# Nanobody variants against PqqD

The target is coenzyme PQQ synthesis protein D (PqqD).

Target sequence: MALRFGADVSTAATDYGTVLLDQRTGQYWELNPTATLVIETLMAGGDEEAATTALMREYDVPQSQARNDVNTLVQDLRASGLAT

Starting nanobody, numbered sequentially along the chain: EVQLVESGGGVVQPGGSLRLSCAASGFSIALYNLYWYRQAAGIERELIASILYDGTTNYVDSVKGRFTISRDNSENTMYLQMNSLRAEDTGLYYCARRDFLYEVEDEDALYWGQGTLVTVSS

This is the structural model for those sequences.
Amino acid sequence: MALRFGADVSTAATDYGTVLLDQRTGQYWELNPTATLVIETLMAGGDEEAATTALMREYDVPQSQARNDVNTLVQDLRASGLAT
Amino acid sequence: EVQLVESGGGVVQPGGSLRLSCAASGFSIALYNLYWYRQAAGIERELIASILYDGTTNYVDSVKGRFTISRDNSENTMYLQMNSLRAEDTGLYYCARRDFLYEVEDEDALYWGQGTLVTVSS
Repeated sequence: MALRFGADVSTAATDYGTVLLDQRTGQYWELNPTATLVIETLMAGGDEEAATTALMREYDVPQSQARNDVNTLVQDLRASGLAT
Repeated sequence: EVQLVESGGGVVQPGGSLRLSCAASGFSIALYNLYWYRQAAGIERELIASILYDGTTNYVDSVKGRFTISRDNSENTMYLQMNSLRAEDTGLYYCARRDFLYEVEDEDALYWGQGTLVTVSS
């Protein structure tokens, strides 16, 4: 299932990652550059496994930890109401 | 489960050295920005050093040149080498991790360890 930001969420690239503005609440959120890689992979139509592989290749981290980090980020985005 | 466990604190004379460790589990330290904070009695925790996901390090002026932050991604552990210790370095030292996703201006949005005590006394 493709990850999509909510209709009221605006994004902007920064030198340090991605800033999200939740227009419903007026809150700003940040994603660091490693989270940005995950999000870009998922938004391009990749699955969580593709995002895990991208982290492993770019940052040379163990598969099980990268998979846990991808899963956590997706859960946090959905729980925060920022994505579906 | 995310955990940070500090160790290496102790009692040391002025001018001495200590190396603190922050053992991480449940996440890869390579993917996160990491921090050392300290808290002296009666004051708020203060940031003293950071190491970003890309290896960039930063220090506050009071420790610059004396403390060195580092990490070993294969051991999933961050370190703080403290040299030329002074009485004013006495305090509880915490490692901290900032989440991938965090609200801007939420200064308390960090995962913390339990702390390790450093006492510098003659």

Every structure and every effect on binding described here comes from computation rather than experiment.

Mutant 1. We evaluate E103→R in the binder's CDR3, and this mutant is predicted to bind more strongly than the starting sequence. The start has no reliable docked position, whereas R103 now rests against target W29. Arginine suits an aromatic face, which may explain the gain. This becomes the parent sequence.

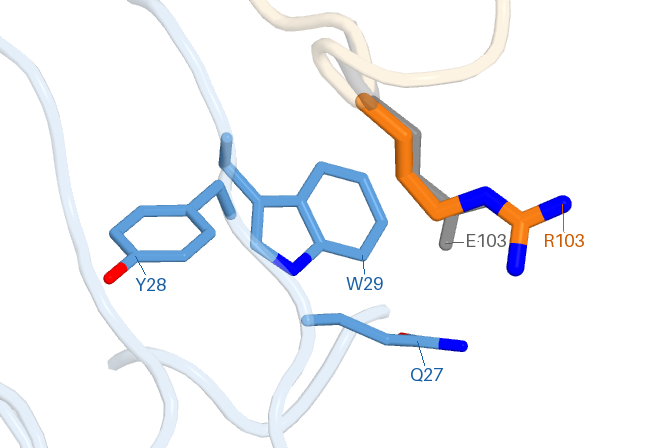
E103→R beside target Q27, Y28 and W29, with the old side chain gray, the new one orange and target residues blue. Throughout, dashed lines are the polar contacts of just the one model drawn; the discussion ignores those that don't recur across predictions.

Mutant 2. With L101→I and Y102→F in CDR3, the modelled complex is much looser than the parent's. Binder L101 normally nestles among target W29, L31, D76, L77 and L82, while Y102 hydrogen-bonds to target E30. The mutant cannot be placed reliably. Altered branching or the missing hydroxyl could be responsible, but the pair does not separate them.

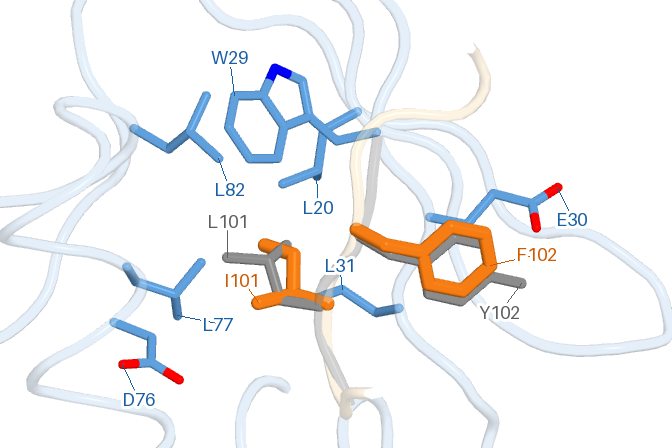
L101→I and Y102→F, with target residues including W29, E30, L31 and L77.

Mutant 3. S28→A in CDR1 strengthens predicted binding. The serine's hydrogen bond to target Q65 goes, but alanine still touches Q65, keeps the backbone bond to target D69 and adds contact with target V61. A small nonpolar group seems to suit this spot, and A28 is carried forward.

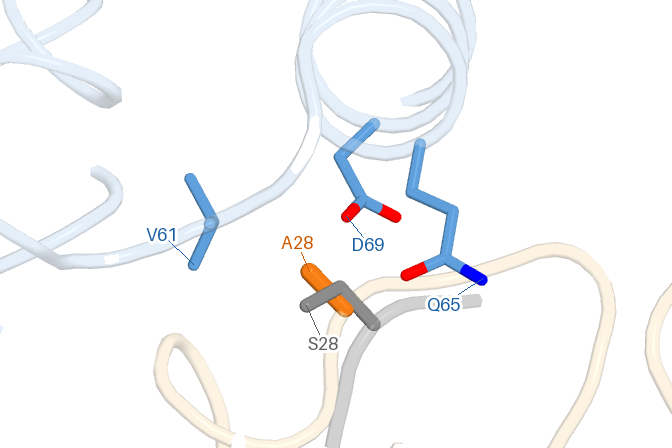
S28→A beside target V61, Q65 and D69.

Mutant 4. According to the prediction, the CDR1 variant L31→M binds far worse than the parent sequence. Binder L31 sits among target T34, L55, Y59, V61 and D69, with its backbone bonded to target N32 and T34. Methionine yields no dependable pose, suggesting that this pocket needs leucine's shape as well as its hydrophobicity.

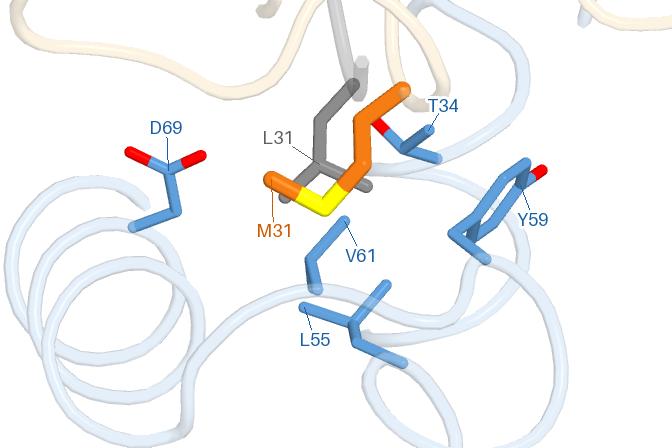
Binder L31→M among target T34, L55, Y59, V61 and D69.

Mutant 5. Next to the parent sequence, the CDR3 variant F100→L is expected to bind far better. Phenylalanine touches target A35, D69 and L73. Leucine keeps only L73 but gains a main-chain hydrogen bond with target N32, so the benefit probably lies in how the backbone settles. L100 joins the parent sequence.

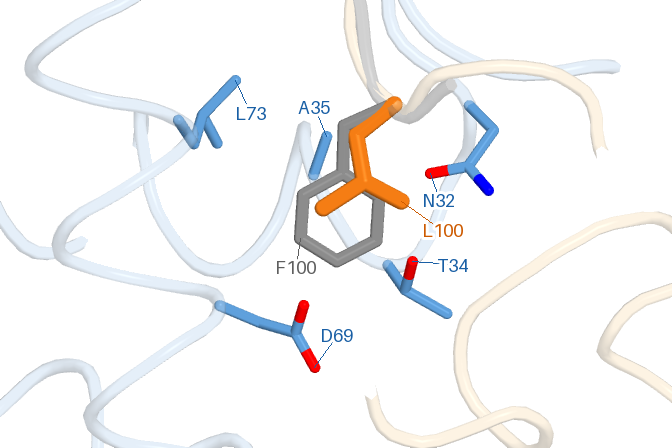
F100→L near target N32, A35, D69 and L73.

Mutant 6. For binder L31→V, predicted binding moves sharply downward. Valine keeps the backbone bonds and still touches target T34 and Y59, but loses target L55, V61 and D69. It is apparently too short to fill the pocket. The bond from binder L100 to target N32 also disappears.

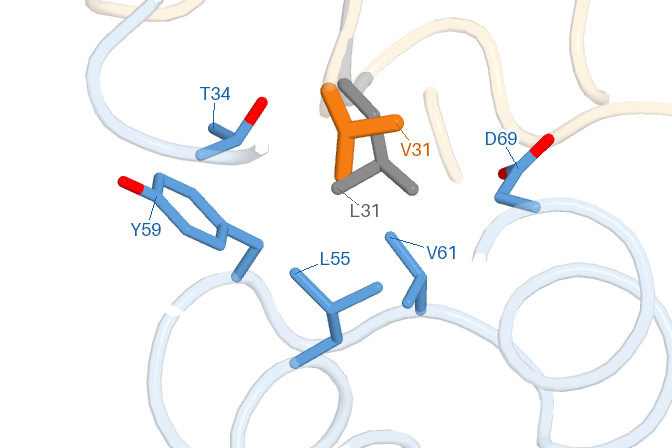
Binder L31→V with target T34, L55, Y59, V61 and D69.

Mutant 7. We evaluate the reversion A28→S, which is predicted to bind more weakly than the parent sequence. Serine here touches only target V61, giving up the Q65 contact and the backbone bond to D69. The preference for alanine agrees with mutant 3.

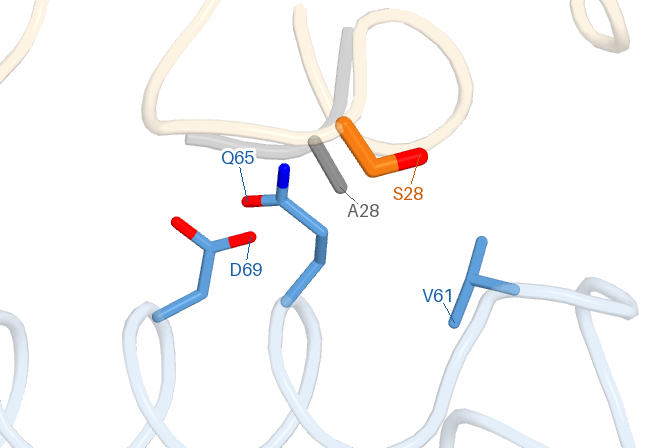
A28→S beside target V61, Q65 and D69.

Mutant 8. The complex bearing Y53→L in CDR2 is modelled as looser than the parent's. Leucine retains the tyrosine's contacts with target P33 and T34 but misses Y59. Contacts also change in CDR1, which may contribute: binder G26 loses its backbone bond to target N68, and A28 switches its bond from target D69 to Q65.

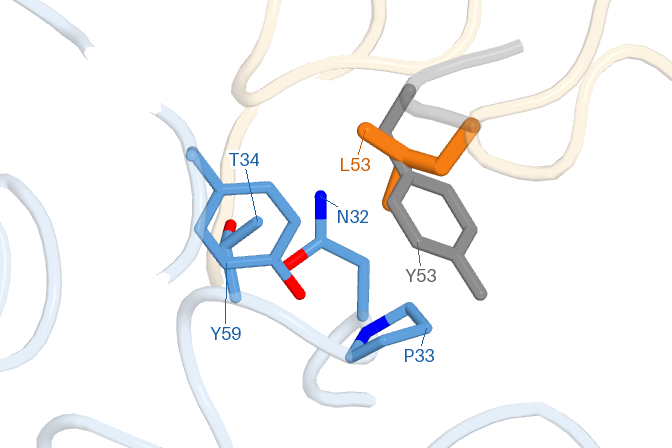
Y53→L near target N32, P33, T34 and Y59.

Mutant 9. Y32→K in CDR1 greatly weakens predicted binding. Tyrosine lies against target D69 and hydrogen-bonds to it. Lysine forms a salt bridge instead, while binder G26 loses its bond to target N68. Perhaps the ion pair cannot repay the cost of stripping water from the lysine.

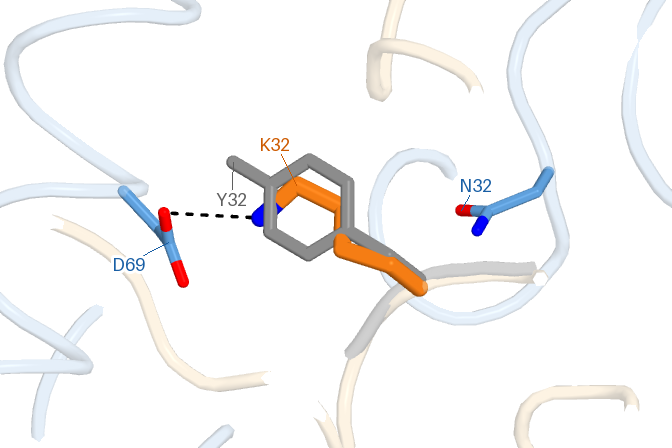
Y32→K beside target N32 and D69.

Mutant 10. By the prediction, a binder carrying L31→N and L101→W binds far worse than the parent sequence. Both leucines occupy largely hydrophobic sites, and without them no convincing pose emerges. Asparagine may be too polar and tryptophan too bulky, though neither is tested alone.

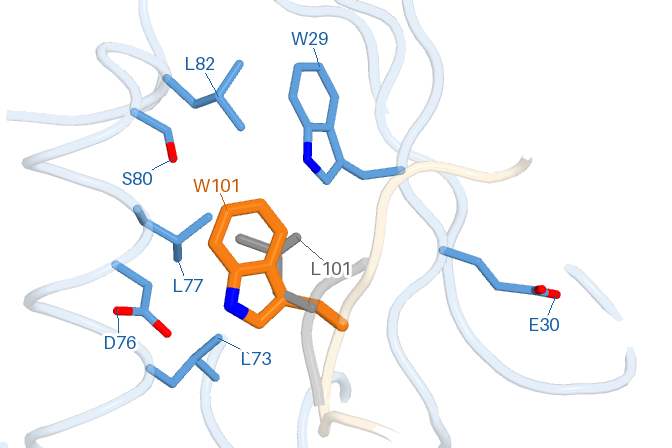
L101→W, one of the two substitutions, near target W29, L73, D76, L77 and L82.

Mutant 11. Compared with the parent sequence, the binder with L31→S is expected to bind much worse. No trustworthy pose remains to inspect. Presumably a small polar side chain cannot replace leucine against target L55, Y59 and V61.

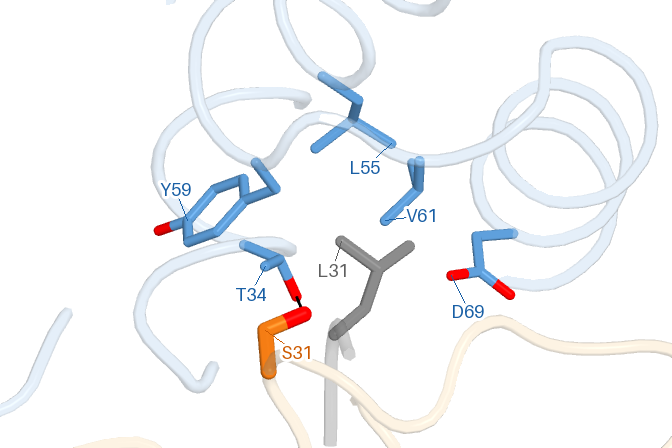
Binder L31→S among target T34, L55, Y59, V61 and D69.

Mutant 12. With N33→D in CDR1, predicted binding moves upward. Asparagine makes no lasting contact, whereas aspartate hydrogen-bonds to target Y16, plausibly because a carboxylate is the better acceptor for a tyrosine hydroxyl. D33 is carried forward.

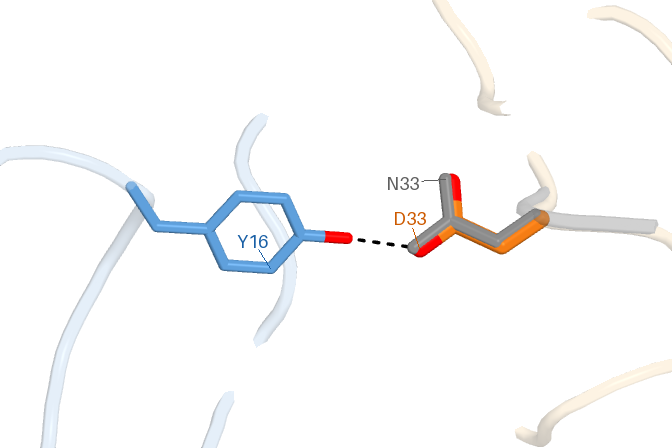
N33→D beside target Y16.

Mutant 13. We evaluate L100→F together with E107→R in CDR3, and predicted binding is stronger than the parent's. Phenylalanine now keeps the main-chain bond to target N32 and extends the packing from target L73 to N32, A35, D69 and T72. Where binder E107 had no stable partner, R107 forms a salt bridge with target E30. The gain comes despite binder D99 approaching the like-charged target D76, and A28 losing touch with target V61. Neither substitution can be credited alone, and both enter the parent sequence.

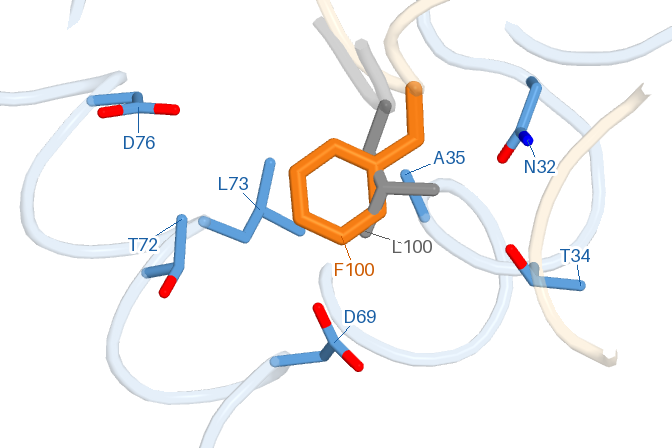
L100→F, one of the two substitutions, near target N32, A35, D69, T72 and L73.

Mutant 14. The complex bearing Y32→M is modelled as about as tight as the parent's. Methionine loses the hydrogen bond to target D69 and only grazes that residue and N32. New contacts from binder A30 to target V61 and binder N76 to target Q65 may compensate. The parent sequence keeps Y32.

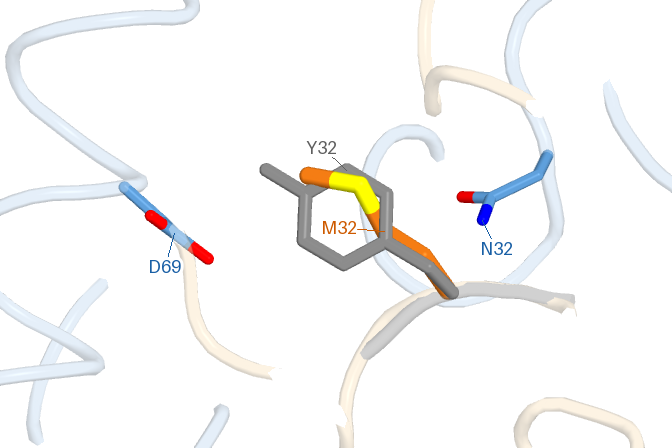
Y32→M beside target N32 and D69.

Mutant 15. Y53→T with Y102→V leaves predicted binding essentially unchanged. Threonine keeps target T34 but loses P33 and Y59, so losing Y59 may not be what hurt mutant 8. Valine retains only the main-chain bond with target E30, hinting that the backbone matters most there. The two effects could offset each other, and neither substitution is kept.

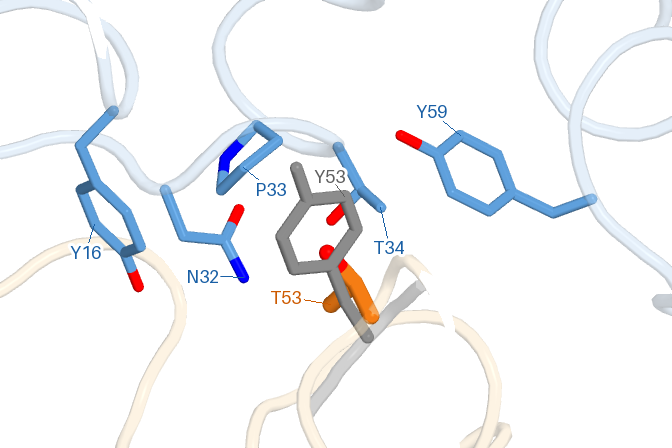
Y53→T, one of the two substitutions, near target P33, T34 and Y59.

Mutant 16. According to the prediction, the A28→F variant binds worse than the parent sequence. The ring adds target V61 and P62 to alanine's contacts with Q65 and D69, while binder Y32 stops packing against target D69. Bulk may disturb the loop, but the contacts do not clearly explain the loss.

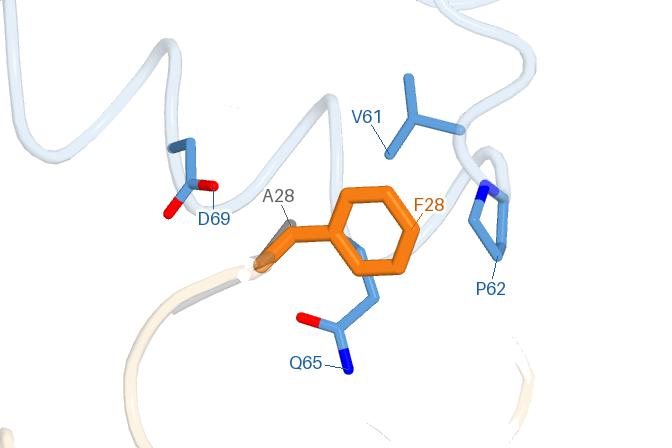
A28→F beside target V61, P62, Q65 and D69.

Mutant 17. Next to the parent sequence, the Y102→P variant is expected to bind far worse. Proline still touches target E30 but loses both hydrogen bonds to it, and binder F100 loses its bond to target N32. Proline lacks an amide hydrogen and restricts the backbone, which probably disrupts the pairing that valine preserves.

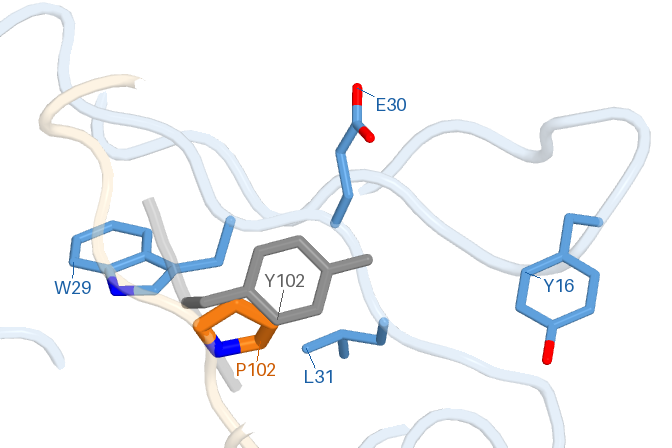
Y102→P near target Y16, W29, E30 and L31.

The best design overall is mutant 13, which has a confidently modelled interface and is predicted to bind far better than the start. It carries S28→A, N33→D, E103→R and E107→R, with position 100 back at phenylalanine.

Final sequence: EVQLVESGGGVVQPGGSLRLSCAASGFAIALYDLYWYRQAAGIERELIASILYDGTTNYVDSVKGRFTISRDNSENTMYLQMNSLRAEDTGLYYCARRDFLYRVEDRDALYWGQGTLVTVSS

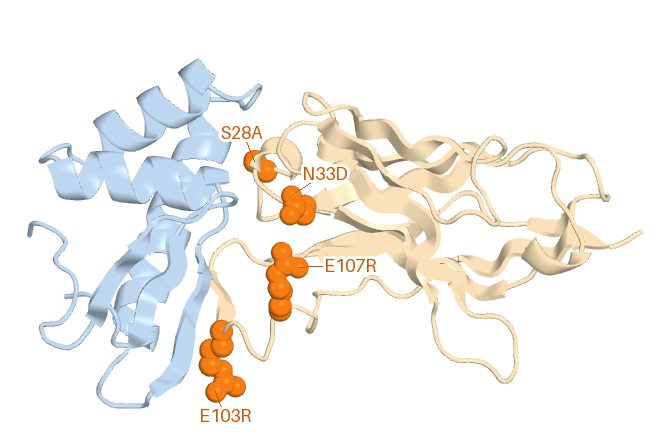
The whole final complex, with the target pale blue, the binder pale orange and side chains that differ from the start as orange spheres.

For this target, the predictions favor a leucine anchor in each of CDR1 and CDR3. Binder L31 fits against target T34, L55 and Y59, where methionine, valine and serine all fare much worse. Binder L101 fits against target W29, L31, L77 and L82, although its replacements appear only in double mutants.

They also favor a CDR3 whose backbone at positions 100, 102 and 104 pairs with target N32, E30 and Y28. Leucine or phenylalanine can serve at 100 when that bond forms. Around this core, the preferred binder residues are a small alanine at 28, aspartate at 33 facing target Y16, and arginines at 103 and 107 facing target W29 and E30. Beyond changes to the anchors, the substitutions to avoid are serine or phenylalanine at 28, lysine at 32, leucine at 53 and proline at 102.